User: What surface of the target does this minibinder cover?

Model: It covers a mostly helical face of a thiol-disulfide oxidoreductase DCC family protein from unclassified Shimia, possibly one domain of it. The face mixes hydrophobic and charged side chains. All structures and outcomes here are computed predictions, with nothing measured.

User: Here is the target: MSDETRVLFNADCPICNAEICHYRAYTKARGLNVAYDDLNSDALSDWKIDPETAARRLHVVKEGKLYVGVAAFVALWSEMPRYRWMAKIVRLPGIWQLSNGVYERILAPWLYRKHLKRSRKA

And the starting binder, which has three helices: PPHHERMAYYNRLLEEGYEKYGSEGYKAAAVVIAVDDAPYDADDDEEDRLRDILLALIIGLILFFMLQ

In silico complex, binder last:
């Protein structure tokens, strides 16, 4: 269906993979139309995003719009009744800026650096 | 151990958690995985290793609060 929400994630990132496994199981059990694509697979070609950009942040396409970073988490959480409250809280003023700051300045760069070191050792 | 062996181990932890506790089992496994993976693929600087472990604990707490 054209209403499918798609999530691009890094399956080689153990932390990322574990979190996405939970979301995938939850959405599948409830019949929600969410698909999960590994940036390390051929599925990346459909996104038209280079591998390094894909590895830097979470990407979600919902209703034809691309969401990146914290916005991508909000878009995904909004699909899930259990987590919809988290999407509402993160969107509050103050919390939105803090969440974006922590993700963009600390978490995403840390995970990306681990990704780069992992790729070079291989 | 090499990354692919560690990923195989982590995937087994996730599978076992799911079999015993359903989707909630993934949350418990995710905390273990975050802490175990934190020192790998990091700089050899001891300060960076300590930072990575602290970040993994913070991530684990966030995942745990998803149970609330």
């Amino acid at each position: 269906m054209s209403d499918e929400t798609r999530v691009l994630f890094n399956a080689d990132c153990p932390i990322c993979n574990a979190e996405i496994c939970h979301y995938r199981a939850y959405t599948k059990a409830r019949g929600l139309n969410v698909a999960y694509d590994d940036l390390n697979s051929d599925a990346l070609s459909d996104w038209k995003i280079d591998p390094e950009t894909a590895a830097r942040r979470l990407h979600v396409v919902k209703e034809g719009k691309l969401y990146v970073g914290v916005a991508a988490f909000v878009a995904l959480w909004s699909e899930m009744p259990r987590y919809r409250w988290m999407a509402k809280i993160v969107r509050l003023p103050g919390i939105w800026q803090l969440s974006n700051g922590v993700y963009e300045r600390i978490l995403a760069p840390w995970l990306y650096r681990k990704h780069l070191k992992r790729s070079r050792k291989a | 151990p090499p990354h692919h062996e560690r990923m195989a181990y982590y995937n087994r932890l996730l599978e076992e958690g799911y079999e015993k506790y359903g989707s909630e089992g993934y949350k418990a496994a995710a905390v273990v995985i975050a802490v175990d993976d934190a020192p790998y693929d990091a700089d050899d600087d001891e300060e960076d290793r300590l930072r990575d472990i602290l970040l993994a604990l913070i991530i684990g707490l966030i995942l745990f609060f998803m149970l609330q």

How do they meet?

Model: Binder helices 1 and 2 lie over target Pro14, Ile15, Ala18 and His22. Acidic residues around the end of helix 2 face target Lys114, Lys117 and Arg118, while helix 3 runs past target Trp110 and Met86. Each round alters the binder, starting from the best design so far, called the parent.

User: What do p.Glu24Asp, p.Tyr40Asn and p.Leu55Ile do?

Model: Together they are predicted to be harmful. In the parent, Glu24 grazes target Arg82, Tyr40 makes a backbone hydrogen bond to target Lys114, and Leu55 rests against target Ile106 and Trp110. The variant cannot be placed reliably, so its contacts are unknown and no single change can be blamed.

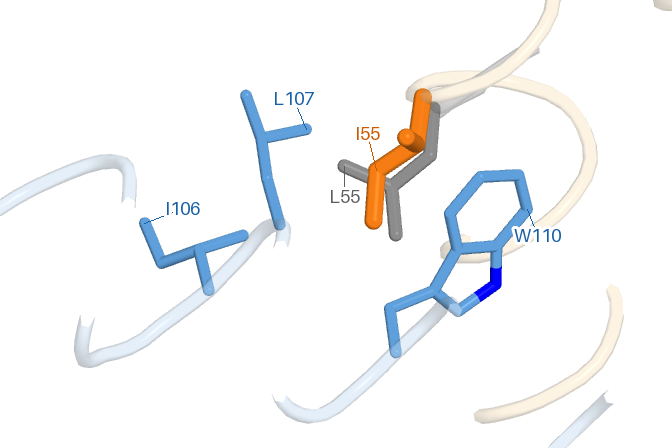
The change p.Leu55Ile near Ile106, Leu107 and Trp110, with the old side chain gray, the new one orange and target residues blue. These views use one predicted model apiece and draw its polar contacts as dashes; the text follows the consensus of the predictions, so the two can differ.

User: How about p.Tyr10Leu, p.Asp41Lys and p.Asp43Gln?

Model: This set is predicted to be very harmful, leaving the binding arrangement uncertain. The parent's Tyr10 touches target Pro14, while Asp41 and Asp43 form salt bridges with target Arg118 and Lys117. Removing two acids and adding a lysine beside that positive patch plausibly creates repulsion.

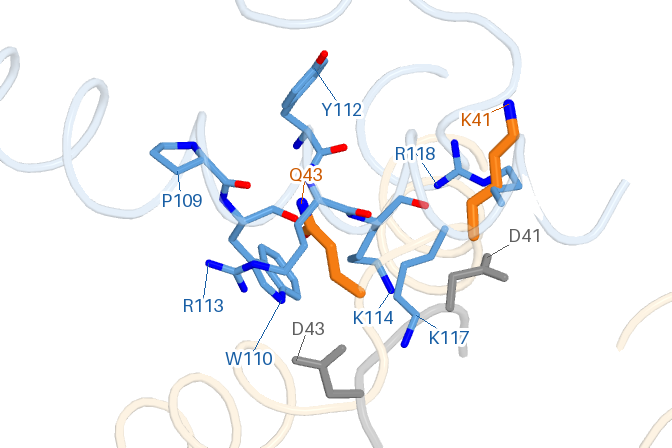
The changes p.Asp41Lys and p.Asp43Gln, overlaid on the parent's pose, near target Lys114, Lys117 and Arg118.

User: And p.Asp52Tyr alone?

Model: It is predicted to be very harmful. Asp52, in helix 3, touches and hydrogen-bonds to target Trp110. With tyrosine no dependable pose emerges, perhaps because a bulky ring cannot reproduce that short polar contact.

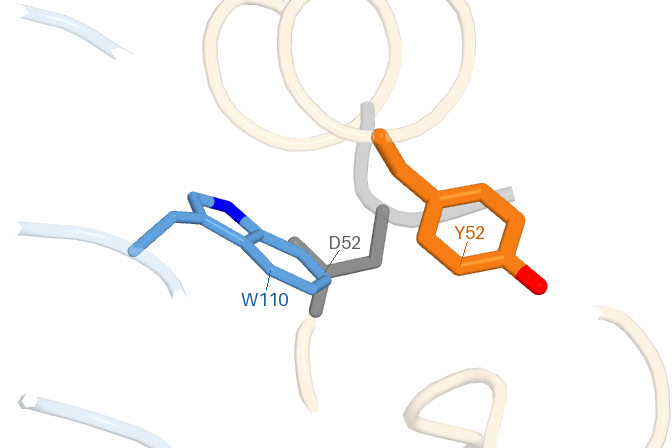
The change p.Asp52Tyr beside target Trp110.

User: What happens with p.Arg51Leu?

Model: The change is predicted to be harmful. Arg51 in helix 3 sits near target Arg113, so leucine removes a pairing of like charges, yet the binder's placement becomes doubtful. The contacts don't explain this.

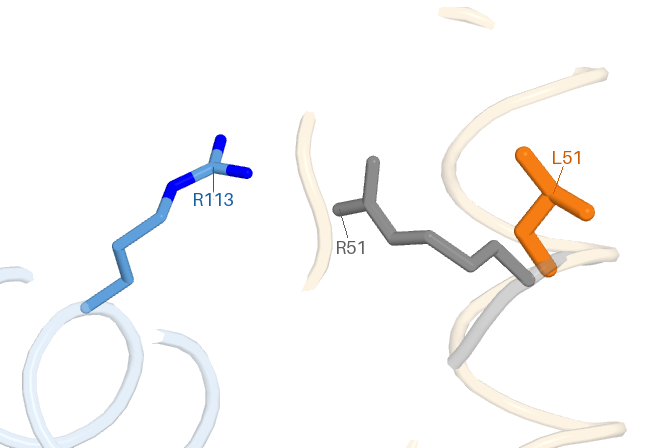
The change p.Arg51Leu near target Arg113.

User: What about p.His3Glu, p.Met7Leu and p.Leu67Phe?

Model: The prediction is harmful, with no trustworthy model of the complex. In the parent, His3 hydrogen-bonds to the backbone of target Asp12, Met7 touches target Pro14, and Leu67 bonds through its backbone to target Arg82. A glutamate near Asp12 might be repelled, but this round doesn't isolate it.

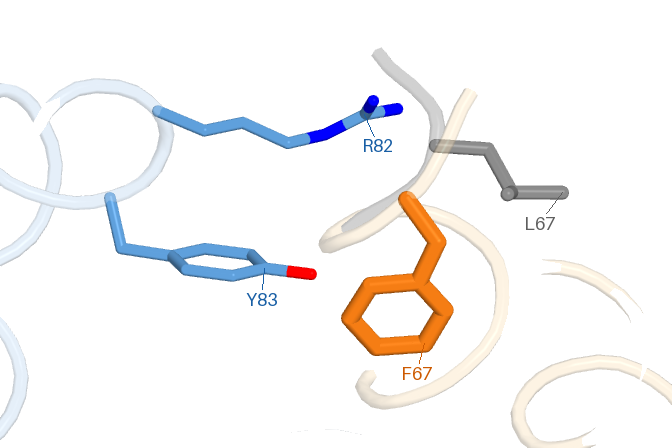
The change p.Leu67Phe near target Arg82 and Tyr83.

User: How do p.Ser23Thr, p.Leu55Met and p.Ala56Gly fare?

Model: They are predicted to be helpful, and this variant becomes the parent. Thr23 keeps serine's backbone bond to target His22 and also reaches target Ala25. Met55 covers target Ile106 and Trp110 as leucine did, while Gly56 gives up a faint touch on Trp110. Elsewhere, binder Ala30 meets target Ala18 and binder Ala38 meets Trp110, though binder Asn11 loses its bond to target Asn17. A closer fit may be responsible, but the credit can't be divided.

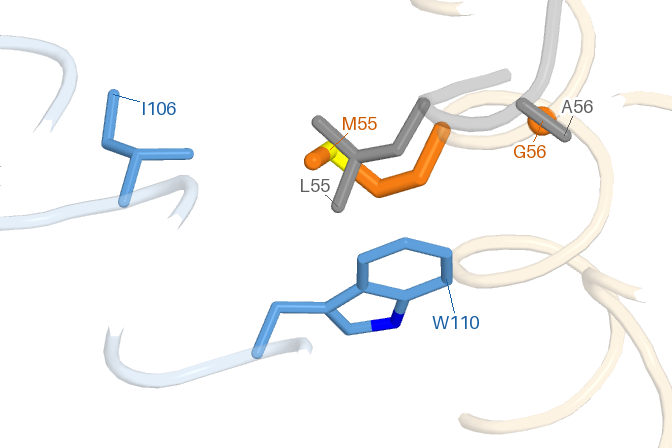
The changes p.Leu55Met and p.Ala56Gly beside target Ile106 and Trp110.

User: Next are p.Tyr26Trp, p.Asp37Asn and p.Gln68Met.

Model: These are predicted to be very harmful, and the pose is unresolved. The parent's Tyr26 lies against target Cys21, His22 and Ala25, Asp37 pairs with target Lys114, and Gln68 makes a backbone bond to target Arg82. The larger ring could crowd its site, and neutral asparagine cannot form a salt bridge.

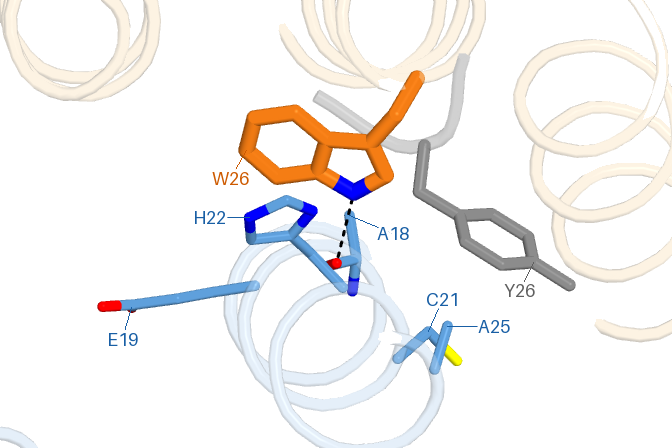
The change p.Tyr26Trp near target Ala18, Cys21, His22 and Ala25.

User: What of p.His3Glu with p.Met55Leu and p.Leu63Arg?

Model: The trio is predicted to be very harmful. It replaces His3 at target Asp12, Met55 at target Trp110 and Leu63 at target Glu19. Arginine might seem a natural partner for Glu19, but no credible arrangement appears to support that. Leu55 works in the starting design, so the other two are likelier causes.

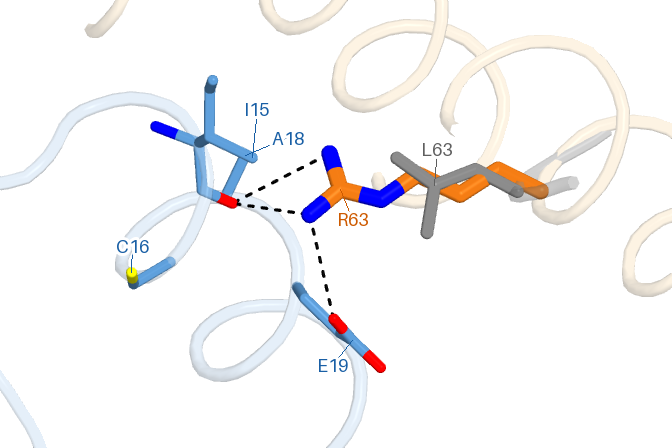
The change p.Leu63Arg near target Ile15, Ala18 and Glu19.

User: What does p.Arg51Glu do?

Model: It is predicted to be very harmful. Glu51 turns the like-charge pairing with target Arg113 into a salt bridge, and binder Asn11 regains target Asn17. However, binder Asp37 and Asp41 lose their bridges to target Lys114 and Arg118. Since leucine also does worse here, arginine may help organize the binder's own acidic region.

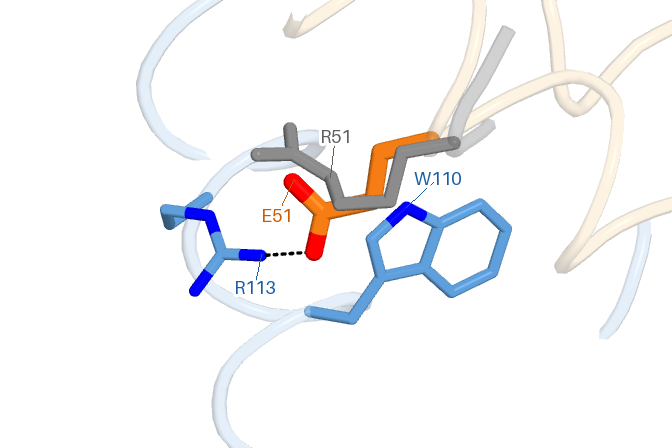
The change p.Arg51Glu near target Trp110 and Arg113.

User: And p.Ile33Ser, p.Asp52Glu and p.Leu67Phe?

Model: Their combined effect is predicted to be very harmful, with no settled position for the binder. In the parent, Ile33 covers target Pro14 and Ala18, Asp52 bonds to target Trp110, and Leu67 touches target Tyr83. Serine offers less hydrophobic surface and glutamate may overreach, though neither is tested alone.

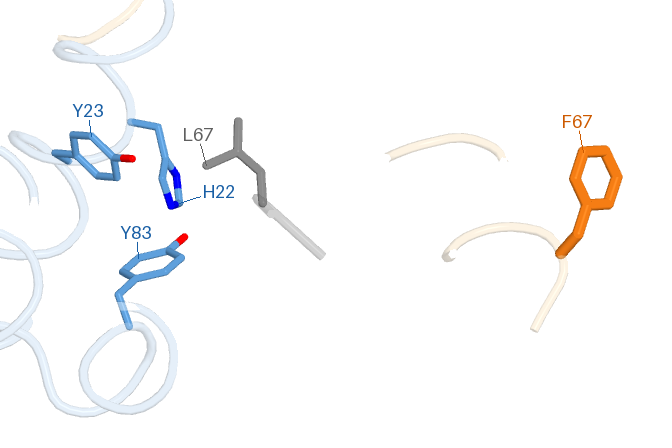
The change p.Leu67Phe, superimposed on the parent's pose, near target His22, Tyr23 and Tyr83.

User: How does p.Leu14Met turn out?

Model: Harmful, according to the prediction. Leu14 in helix 1 sits against target Ala18, and methionine keeps that contact while adding target Cys21. The contacts don't account for the decline, although a more flexible side chain may cost more to hold still.

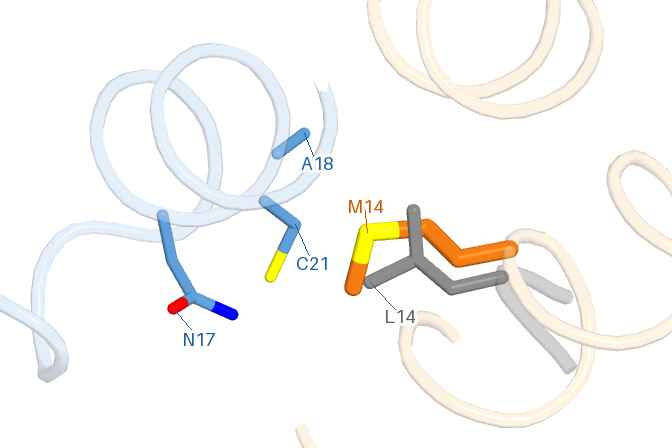
The change p.Leu14Met near target Asn17, Ala18 and Cys21.

User: What about p.Ala30Val?

Model: This change is predicted to be very helpful and is carried forward. Val30, in helix 2, only brushes target Ala18, which alanine contacts more fully. Around it, binder Met7 and Asn11 engage target Asn17, and binder Tyr26 hydrogen-bonds to the Ala18 backbone. Tyr26 leaves target Cys21, and binder Thr23 loses its bond to target His22 and its contact with target Ala25. The extra bulk seems to reseat the helices.

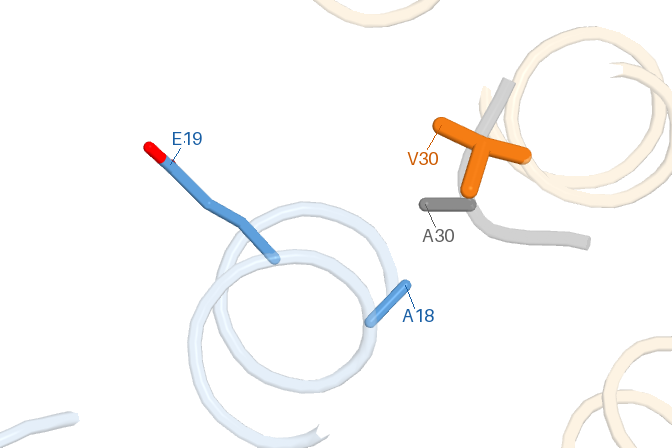
The change p.Ala30Val beside target Ala18 and Glu19.

User: What comes of p.Tyr9Arg, p.Pro39Ile and p.Leu50Glu?

Model: They are predicted to be helpful, giving a new parent. None of these positions, one in each helix, touches the target steadily before or after. Still, binder Asp37 and Asp41 gain salt bridges to target Lys114 and binder Met7 reaches target Asp12, while binder Ala38 and Asp41 shed other contacts. The effect is presumably indirect, perhaps from removing a helix proline or making the surface more polar.

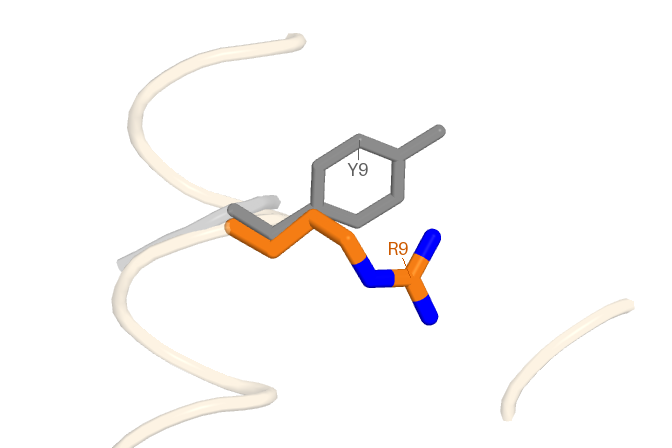
The change p.Tyr9Arg, with no target residue close enough to be drawn.

User: How about p.Thr23Met, p.Tyr26Asn and p.Leu63Ala?

Model: The prediction for these is very harmful. Met23 reaches target Ala25 and the target's own Tyr26, where threonine only grazes target His22. Asn26 still bonds to His22 but loses tyrosine's hold on target Ala18, and Ala63 falls short of target Glu19. Binder Lys27 also approaches the like-charged target Arg82. Shrinking two interface side chains probably outweighs the new contacts.

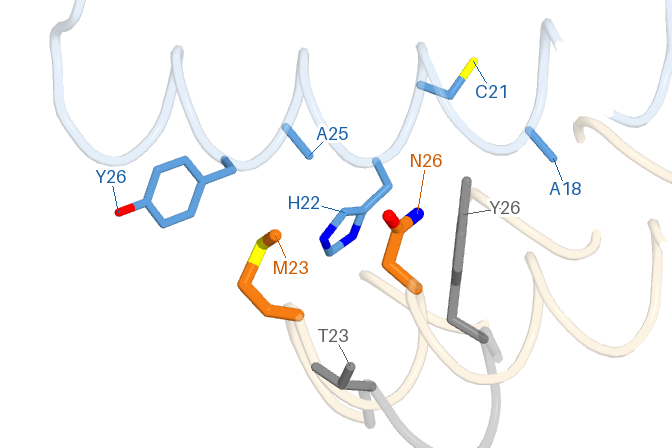
The changes p.Tyr26Asn and p.Thr23Met near target Ala18, His22, Ala25 and Tyr26.

User: And p.Asn11Glu, p.Ala34Met and p.Asp43Glu?

Model: As a group they are predicted to be harmful. Glu11 loses asparagine's hydrogen bond to target Asn17. Met34 adds target Trp110 to its contact with target Ile15, and Glu43 bridges to target Lys117 from a previously unengaged loop position. But binder Ile33 leaves target Pro14, and binder Tyr26 loses its bond to the backbone of target His22, suggesting that helix 2 is displaced.

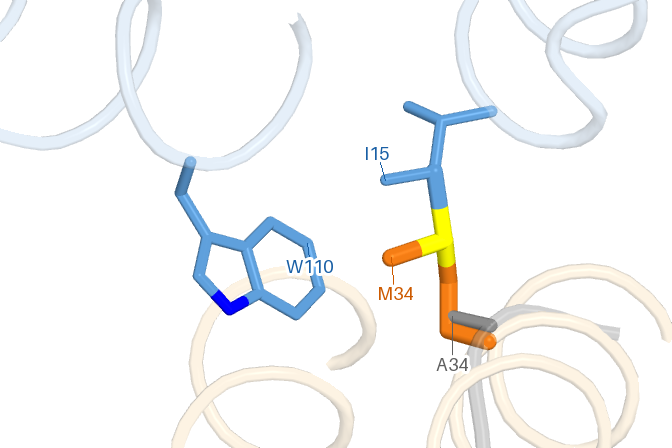
The change p.Ala34Met near target Ile15 and Trp110.

User: What do p.Met7Ala, p.Asp37Gly and p.Met55Asp do?

Model: They are predicted to be very harmful, and the complex can't be modelled with any certainty. The parent's Met7 spans target Asp12, Pro14 and Asn17, Asp37 holds target Lys114, and Met55 leans on target Trp110. Trimming two side chains and putting a charge in a hydrophobic contact likely weakens all three helices' grip.

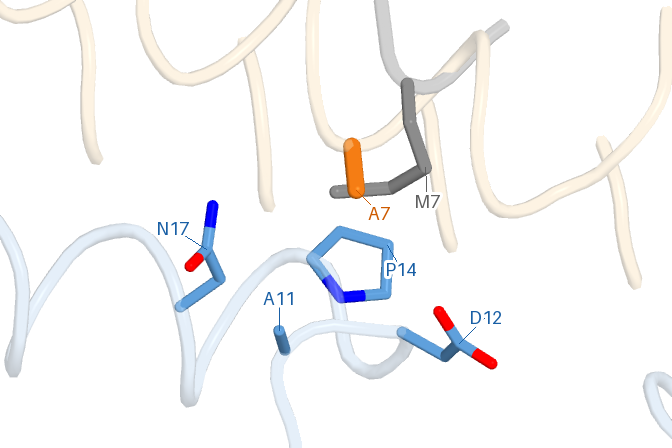
The change p.Met7Ala near target Asp12, Pro14 and Asn17.

User: What about p.Asn11Met, p.Leu14Val and p.Asp41Glu?

Model: These are predicted to be harmless, with about the same result, so the parent stays. Met11 trades a bond to target Asn17 for contact with target Cys21, and Val14 no longer reaches target Ala18. Glu41 keeps aspartate's bridge to target Lys121 but drops the one to Lys114. Binder Gln68 gains a bond to target Trp85, so gains and losses may cancel.

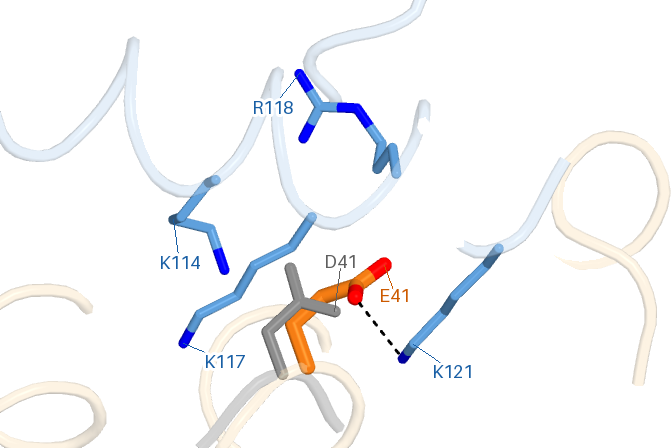
The change p.Asp41Glu near target Lys114, Lys117, Arg118 and Lys121.

User: How do p.Asp52Gln, p.Gly56Asn and p.Leu67Val fare?

Model: The combination is predicted to be very harmful. Gln52 still touches target Trp110, but its hydrogen bond moves from there to target Lys114. Asn56 brings a polar group against hydrophobic target Ile15, which binder Ala34 leaves. Val67 keeps leucine's contact with target His22 but loses Tyr23. Any of these could unsettle the fit.

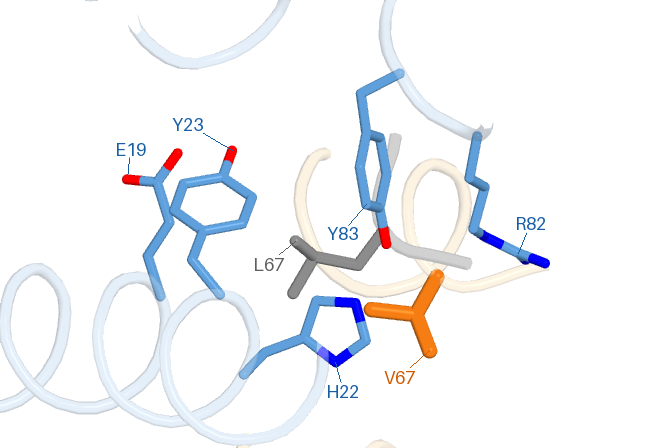
The change p.Leu67Val near target His22, Tyr23 and Tyr83.

User: And p.Asp37Phe?

Model: It is predicted to be harmful. The ring touches target Pro14, Ile15, Trp110 and Lys114, but aspartate's salt bridge and backbone bond to Lys114 disappear, as does the bridge from binder Asp41. Charge pairing appears to matter more here than added hydrophobic contact.

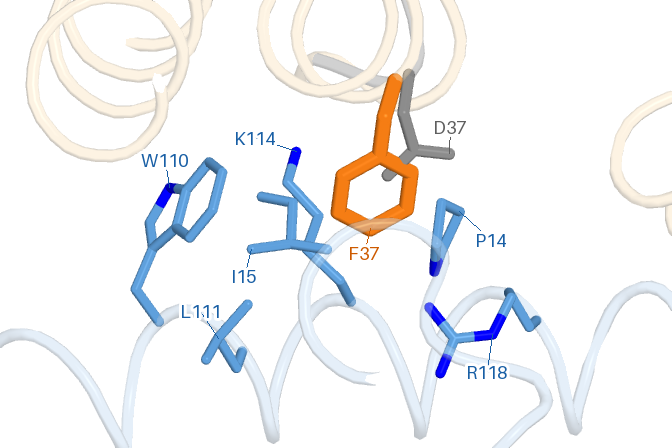
The change p.Asp37Phe among target Pro14, Ile15, Trp110 and Lys114.

User: Which design is best overall?

Model: The one that accumulates p.Ser23Thr, p.Leu55Met, p.Ala56Gly, p.Ala30Val, p.Tyr9Arg, p.Pro39Ile and p.Leu50Glu. It is predicted to be far better than the start, with a confidently modelled interface.

Its sequence is: PPHHERMARYNRLLEEGYEKYGTEGYKAAVVVIAVDDAIYDADDDEEDRERDILMGLIIGLILFFMLQ

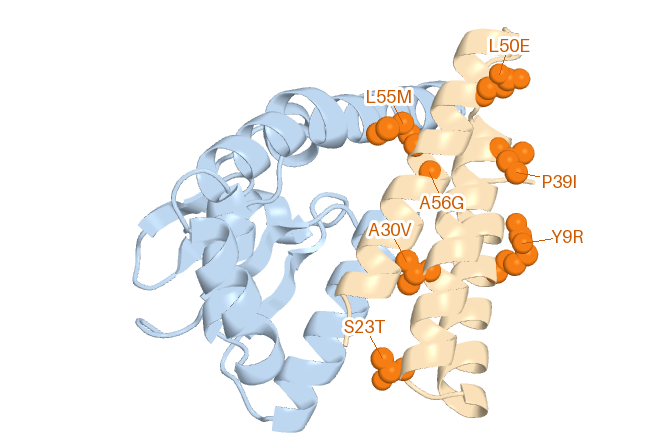
The final complex, with the target pale blue, the binder pale orange and side chains that differ from the start as orange spheres.

User: So what does this target want from a binder?

Model: The predictions favor hydrophobic cover for target Pro14 and Ile15, supplied by binder Met7, Tyr10, Ile33, Ala34 and Ile59, with His3 hydrogen-bonding to the target's Asp12 backbone. Near target Ala18 and His22, they favor binder Leu14, Val30 and Tyr26, whose ring and hydroxyl suit both packing and hydrogen bonding. Target Trp110 is served by a short acid at binder position 52 and hydrophobic Met55 and Ile59. Target Lys114 and Lys121 call for acids at binder positions 37 and 41. Binder Leu63, Met66, Leu67 and Gln68 extend the interface toward target Glu19, Tyr23, Tyr83 and Met86.

Single changes argue against aromatic rings at binder positions 37 and 52, methionine at 14, and leucine or glutamate in place of Arg51. Grouped changes suggest, less firmly, avoiding smaller side chains at 7, 26, 33 and 63. A new contact is a poor guide by itself, since several variants gain one and still do worse.